# Reading a minibinder's interface with a galactitol transporter subunit

Our target is subunit IIA of the galactitol-specific PTS transporter from Lactobacillales, and we start from a 63-residue helical minibinder that has no reliable modelled position on it. Every structure and binding effect here comes from computation, not experiment.

Target sequence: MVYVVVNDADETVNDYQSAIRFAGKALLEVNNIKSDYIQACIDREVDFPTGLSLASGQGVAMPHGNSDFVTEDSVSVVRLSKPVAFGLMEDKNQKVDVTLVFNLALSSGKQHIAVLRKVIALFQDDVFIKKCQKNSVEEVASDIKAKLDS

Starting design: SEEERLAEIKDLEGLAADTAKVVADDTEEIKTGTAVKNTYLLHNFFTNYLAETEKKIAELKAQ

The two are predicted to dock like this:
């Protein structure tokens, strides 16, 4: 069972650090992460960036960090009001403009590789990505949860 | 505690082994020309994930 929440960010969320903080705040508020998790994700992003350029031309990011700080498996999704630059996973010296952030908070259980695979597979589904951008935050959260719990 | 640290190392070593298998399977698909678009994305992600897991194991063992 994975906890899923989706939120819209305003224009004050305009760099990768603030995007990760905004995503993590939603998980901290429900006690699914310890407070150190957010900074762990930010710190990891420097050395192991998570930005991906999708075939559609859209950019997504999957910030994640030390599983020791995760209490409940969760995905916090942020829809950015304008593109934010993240380091490109394939080459940290390049950047990609990201419009969706999937902050993954996954415990160190043996089963979470399957969750990661499901999330990455969803990024290749153009219908899913369009739904994430266009549907209500509640509908998107329910859809993601249904797909990760299947 | 020492018992908790050793248990975490064992759990992370299992995760690293499972992740390495995913990376190896993806590498073989690329070499044999059977890779699909999803294979490259998964390979990049899990290669980085494996490196992070191995770093954590090394840090715990150094304690």

Each round mutates the binder and compares the result with the baseline, our best design so far.

## Round 1: V22L/L41R

Without a settled pose, we cannot say what the binder's Val22, in the first helix, or Leu41, in the second, touches. Does V22L/L41R cost us anything? Yes, predicted binding is weaker, so we keep the starting design. The variant has no settled pose either, leaving no contacts to explain why.

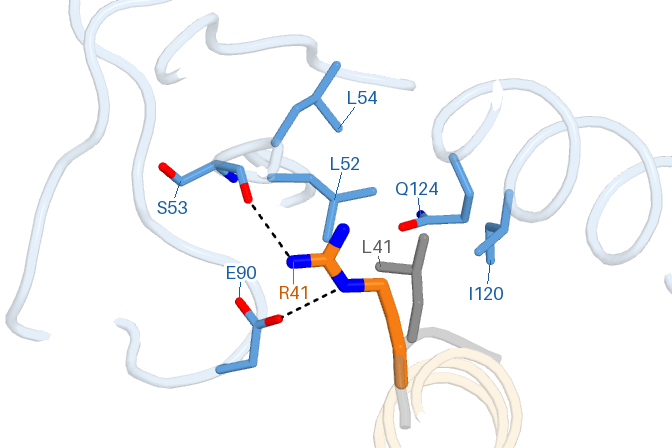
L41R near the target's Leu52, Ile120 and Gln124, with the old side chain gray, the new one orange and target residues blue. Here and below, any dashes link polar atoms that lie close in one sampled model; only those that persist from model to model count as bonds in the text.

## Round 2: E8Q/F45V

The binder's Glu8, in the first helix, and Phe45, in the second, likewise have no known partners. Would E8Q/F45V strengthen the grip? No, predicted binding stays roughly where it was, and the baseline stands. A pose does emerge: Gln8 makes no lasting contact, while Val45 rests on the target's hydrophobic Met62, Met89, Leu116 and Ile120.

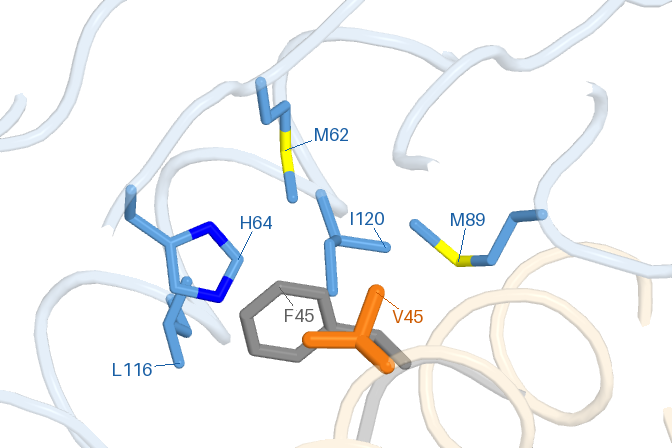
F45V with the target's Met62, Met89, Leu116 and Ile120.

## Round 3: F45N

Now the still unplaced Phe45 alone becomes a small, polar asparagine. What consequence does F45N have? Predicted binding becomes weaker, and we drop it. No reliable pose forms, but if this position faces the patch we just saw, an amide would plausibly suit it poorly.

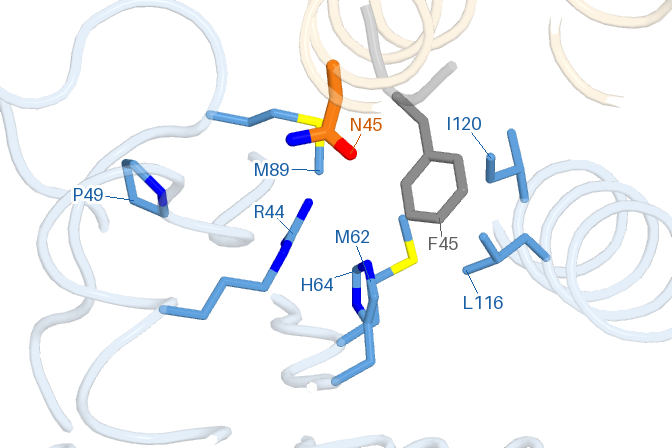
F45N with the target's Met62, His64, Met89, Leu116 and Ile120.

## Round 4: K56Q

The binder's Lys56, late in the second helix, also has no assignable contacts. Does K56Q leave affinity as it was? No, predicted affinity increases, giving us a new baseline with a defined pose. Gln56 lies against the target's Asn66. Removing a positive charge may help near the target's Arg44, though one modest contact hardly explains the gain.

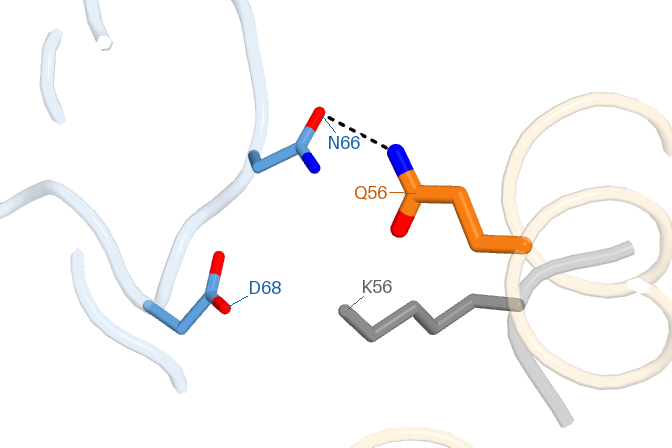
K56Q with the target's Asn66 and Asp68.

## Round 5: N38Q/E52Q/Q56E

Along the second helix, Asn38 grazes the target's Ile120, Ala121 and Gln124, and Gln56 meets its Asn66. The binder's Glu52 lies on the target's Phe48, with a salt bridge to its Arg44 and a hydrogen bond to its His64. Would N38Q/E52Q/Q56E bind any differently? Yes, more weakly in the model, so we discard it.

Gln38 rests on Ala121, Glu56 scarcely reaches Asn66, and Gln52 keeps Phe48 but trades the salt bridge for a hydrogen bond and loses His64. The binder's Asn48 and Tyr49 also let go of the target's Phe48 and His112. Any of these changes could contribute.

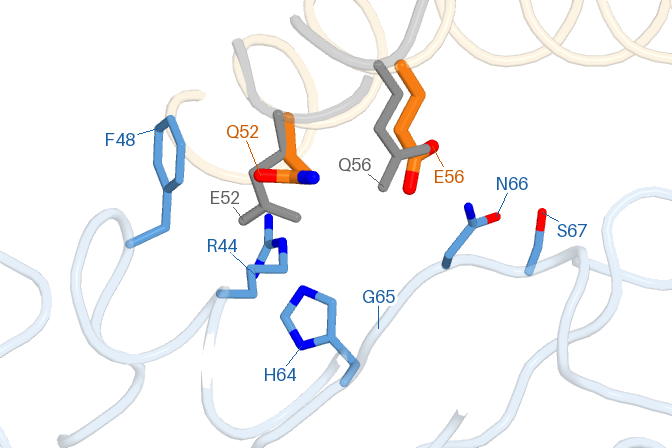
E52Q and Q56E with the target's Arg44, Phe48, His64 and Asn66.

## Round 6: F45V/F46D

The binder's Phe45 sits on the target's Met62, His64, Met89, Leu116 and Ile120, while its neighbour Phe46 covers Ile113, Leu116 and Arg117. Is F45V/F46D going to bind worse? Yes, far worse by prediction, and the baseline stays. The pose dissolves. Valine was tolerated earlier, albeit in a poorly placed design, so we might suspect the aspartate, whose charge would be costly to bury.

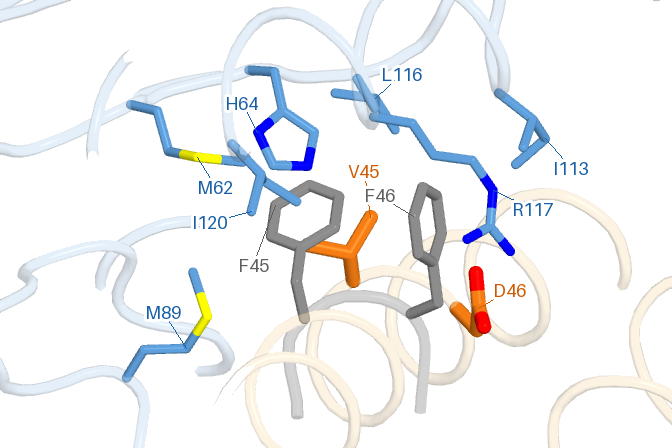
F45V and F46D with the target's Met62, Met89, Ile113, Leu116 and Ile120.

## Round 7: E8N

The binder's Glu8 touches the target's Asp68, putting two negative charges together. Does E8N cost us anything? Yes, computed binding falls, so Glu8 stays. Asn8 hydrogen-bonds to Asp68, which looks attractive, but the binder's Tyr49 loses its packing on the target's His112. Asparagine also favors helices less than glutamate, which may outweigh the local benefit.

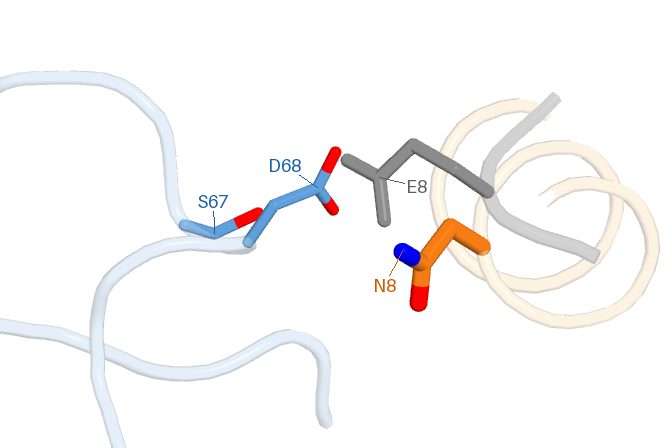
E8N with the target's Ser67 and Asp68.

## Round 8: L42E/E52A

The binder's Leu42 leans on the target's Arg117 and Ile120, and Glu52 still engages its Arg44, Phe48 and His64. Would L42E/E52A strengthen the grip? Yes, predicted binding strengthens, and we carry both forward.

Glu42 forms a salt bridge with Arg117, while Ala52 keeps only Phe48. The binder's Val22, Asn44 and Phe46 gain the target's Arg117, Glu90 and Ile120 respectively, though its Asn48 leaves Phe48. The new charge pair is a plausible reason, but we cannot divide the credit. Evidently this design can do without the old salt bridge.

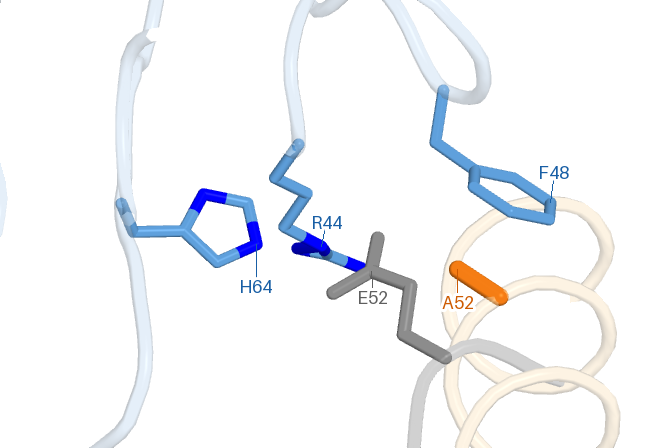
E52A with the target's Arg44, Phe48 and His64.

## Round 9: E8G/E42N/F46I

In this baseline, Glu8 hydrogen-bonds to the target's Asn66, Glu42 pairs with its Arg117, and Phe46 spans its Ile113, Leu116, Arg117 and Ile120. What consequence does E8G/E42N/F46I have? Predicted binding becomes much weaker, and we keep none of it. No dependable pose survives. A helix-loosening glycine, a lost charge and a missing ring could each be responsible.

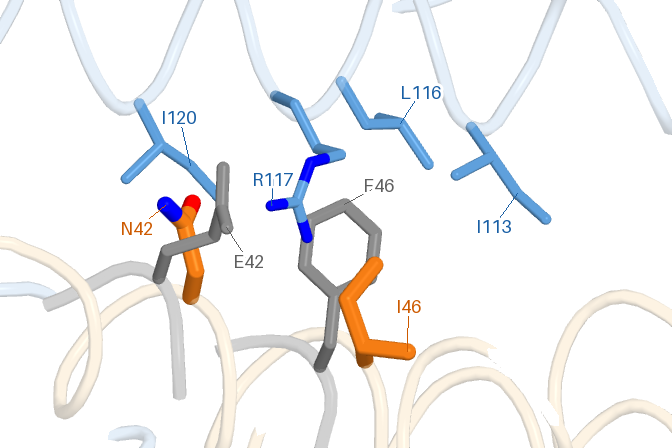
F46I and E42N with the target's Ile113, Leu116, Arg117 and Ile120.

## Round 10: F46W

Suppose we only enlarge the ring with which Phe46 covers those four target residues. Does F46W leave affinity intact? No, predicted affinity drops steeply, and we keep phenylalanine.

Trp46 retains Ile113, Leu116 and Arg117 but misses Ile120. The binder's Leu41 also loses the target's Ile120, and its Lys55 loses a salt bridge to the target's Asp47. New contacts form elsewhere without compensating. The larger ring probably disturbs how the helix sits.

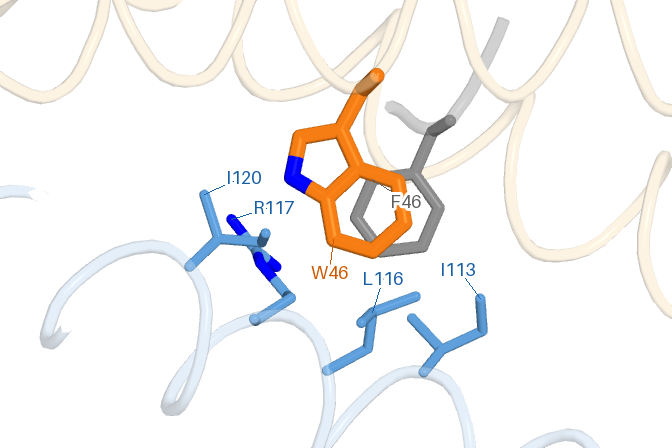
F46W with the target's Ile113, Leu116, Arg117 and Ile120.

## Round 11: L15Y/F46D

Leu15, in the first helix, rests on the target's His112 and Ile113, adjoining the surface under Phe46. Would L15Y/F46D bind any differently? Yes, far more weakly in the model, so the baseline holds.

The binder shifts. Tyr15 spreads over the target's Gly109, Lys110, His112 and Ile113, hydrogen-bonding to the Gly109 backbone and to His112. Asp46 also bonds to His112 but abandons the hydrophobic patch. Those polar contacts apparently cannot replace a buried ring.

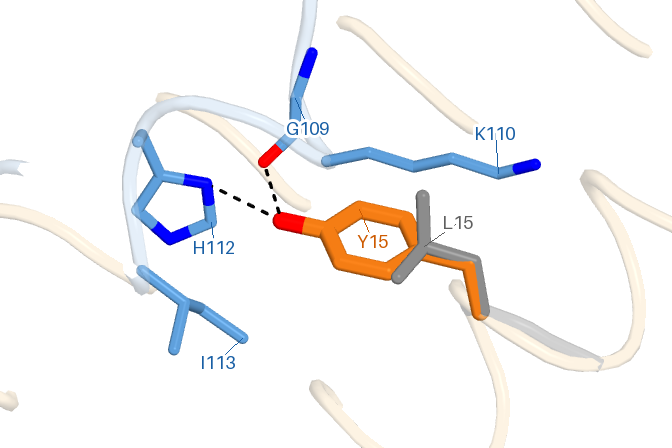
L15Y, with the old binder overlaid on the new pose, beside the target's Gly109, Lys110, His112 and Ile113.

## Round 12: N38L/E42V/F45S

The binder's Asn38 touches the target's Gln124, Glu42 holds its Arg117, and Phe45 fills the patch around its Met62 and Met89. Is N38L/E42V/F45S going to bind worse? Yes, the predicted loss is large, and we reject it. The model can no longer place the binder reliably, probably because a salt bridge and a large hydrophobic contact disappear together.

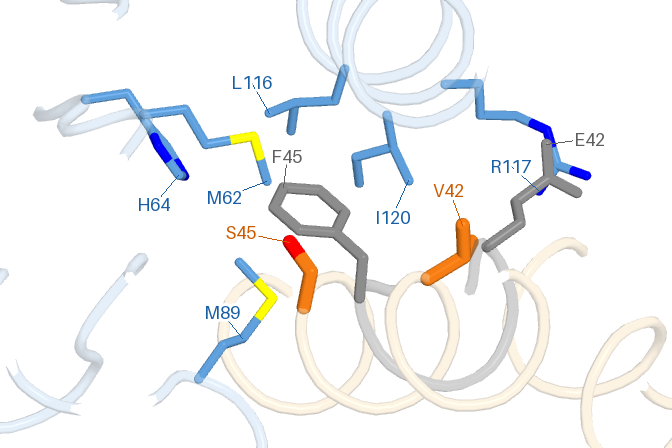
F45S and E42V with the target's Met62, Met89, Leu116, Arg117 and Ile120.

## Round 13: K37P

Lys37, in the second helix, only brushes the target's Gln124. Does K37P cost us anything? No, it gains predicted binding and becomes the baseline. Pro37 touches Gln124 just as lightly, while the binder's Asn48 regains the target's Phe48. The local contacts do not explain the gain; perhaps proline's rigid backbone helps position the helix.

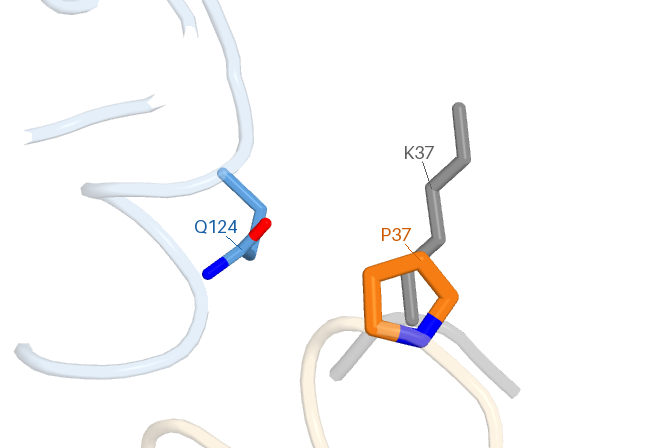
K37P with the target's Gln124.

## Round 14: E8A/F46Y

Glu8 contacts the target's Asn66 and Asp68, and Phe46 still spans its Ile113, Leu116, Arg117 and Ile120. Would E8A/F46Y strengthen the grip? No, the predicted grip weakens greatly, and both are dropped.

Ala8 hardly reaches Asp68. Tyr46 hydrogen-bonds to the Arg117 backbone but loses Ile113, and the binder's Asn48 leaves the target's Met89. The hydroxyl may pull the ring out of place, though the alanine could share the blame.

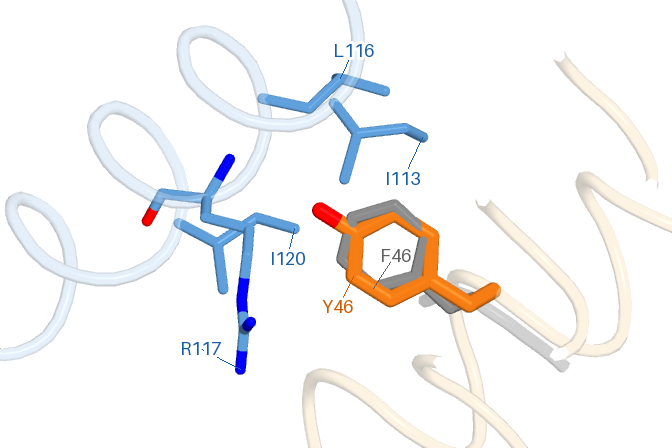
F46Y with the target's Ile113, Leu116, Arg117 and Ile120.

## Round 15: N44L

The binder's Asn44, in the second helix, lies against the target's Met89 and Glu90. What consequence does N44L have? Predicted binding becomes stronger, and we adopt it. Leu44 has the same partners, so the gain probably comes from a better hydrophobic match to methionine, or from leucine's greater liking for helices.

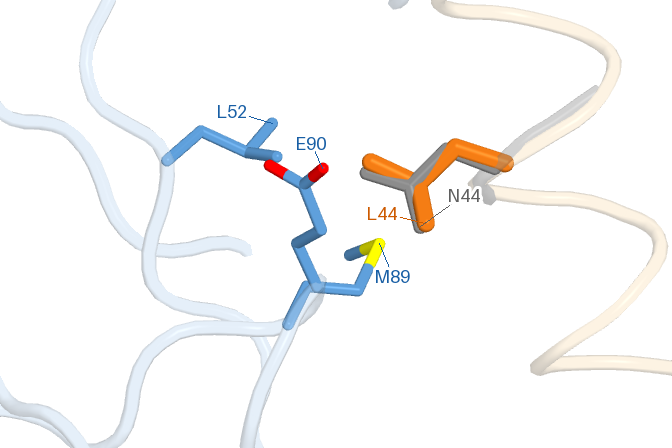
N44L with the target's Leu52, Met89 and Glu90.

## Round 16: L15F/N48D

The binder's Leu15 contacts the target's His112 and Ile113, and its Asn48 contacts the target's Met89. Does L15F/N48D leave affinity intact? No, computed affinity drops, so we keep the baseline. Both new residues retain the old partners, so contacts alone do not explain it. The ring may crowd its site, or the charge may sit poorly against methionine.

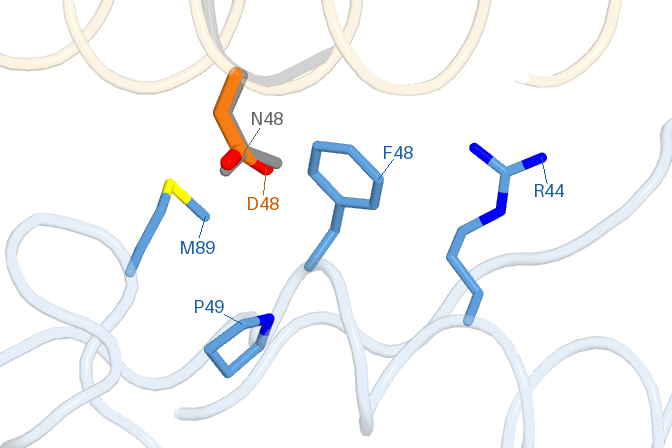
N48D with the target's Arg44, Phe48, Pro49 and Met89.

## Round 17: E42N

Glu42 both lies along the target's Arg117 and pairs with its charge. Would E42N bind any differently? Yes, more weakly by prediction, and glutamate stays. Asn42 only skims Arg117 and Ile120, and the binder's Phe46 loses Ile120, although its Leu41 gains the target's Gln124. This single mutation suggests that glutamate's reach and charge matter here.

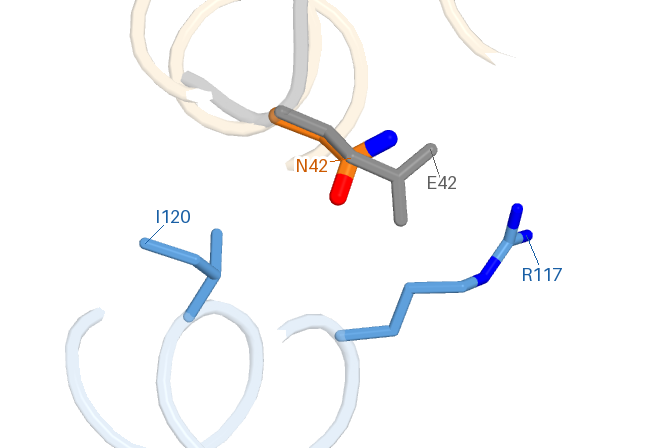
E42N with the target's Arg117 and Ile120.

## Round 18: T19A/V22I/N48Q

In the first helix, Thr19 grazes the target's Ile113, and Val22 grazes its Ile113 and Arg117. In the second, Asn48 rests on its Met89. Is T19A/V22I/N48Q going to bind worse? No, it is predicted to bind better, and all three enter the baseline.

Ala19 has no lasting contact, Ile22 settles on Arg117, and Gln48 reaches the target's Phe48 and hydrogen-bonds to its Pro49 backbone. The binder's Asp11 and Leu15 also pick up the target's Ser108, while its Ala51 leaves Phe48. Longer side chains may close gaps, though no single mutation can claim the gain.

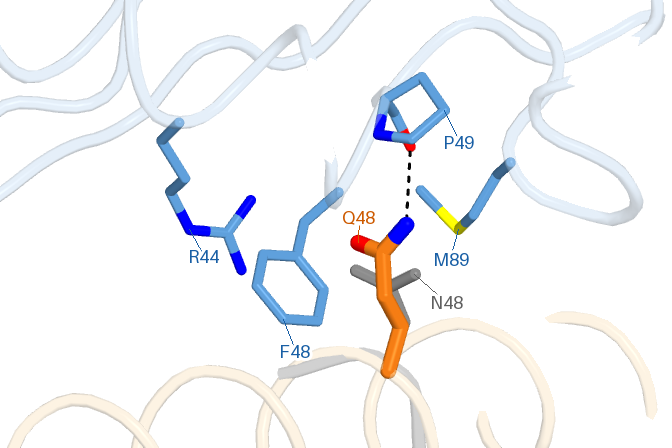
N48Q with the target's Arg44, Phe48, Pro49 and Met89.

## Round 19: N38L/F46Y/Q48F

Asn38 meets the target's Gln124, Phe46 covers its usual patch, and Gln48 holds the target's Phe48 and Pro49. Does N38L/F46Y/Q48F cost us anything? Yes, a great deal of predicted binding is lost, and the baseline stands.

The pose shifts. Leu38 keeps Gln124, Tyr46 retains only Ile113 and Leu116, and the binder's new Phe48 turns to the target's Arg44, His64 and Gly65. The binder's Glu8 and Asp11 form salt bridges with the target's Lys110, but these seem a poor exchange for the disturbed core.

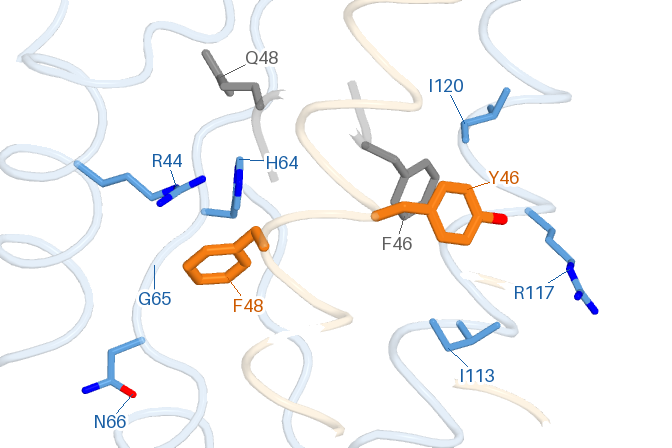
F46Y and Q48F with the target's Arg44, His64, Ile113, Arg117 and Ile120.

## What the target wants

The best design is that of round 18, carrying T19A/V22I/K37P/L42E/N44L/N48Q/E52A/K56Q. It has a well-defined modelled interface and is predicted to bind far better than the start.

Final design: SEEERLAEIKDLEGLAADAAKIVADDTEEIKTGTAVPNTYLEHLFFTQYLAATEKQIAELKAQ

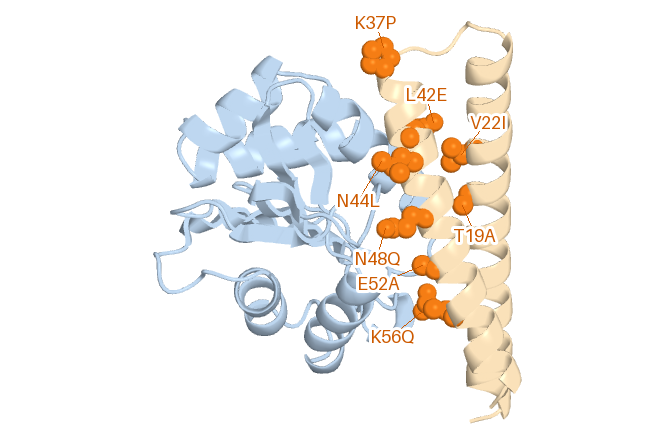
The final complex, with the target pale blue, the binder pale orange and the mutated side chains as orange spheres.

The predictions favor a hydrophobic core on the binder's second helix: Phe45 against the target's Met62, His64, Met89, Leu116 and Ile120, and Phe46 against its Ile113, Leu116, Arg117 and Ile120. Leucines at binder positions 41 and 44 extend that core, and the binder's Tyr49 hydrogen-bonds to the target's His112.

Around it, they favor glutamate at binder position 42 for the target's Arg117, proline at 37 and glutamine at 56. With less isolated evidence, they favor Gln48 and Ala52 beside the target's Phe48, and aliphatic Leu15 and Ile22 on the first helix.

They argue against small polar residues at 45 and against replacing Phe46, since every variant that did so fares far worse, even with another aromatic ring. They also discourage asparagine at 8 or 42: a new hydrogen bond or a relieved repulsion is no guarantee of better predicted binding.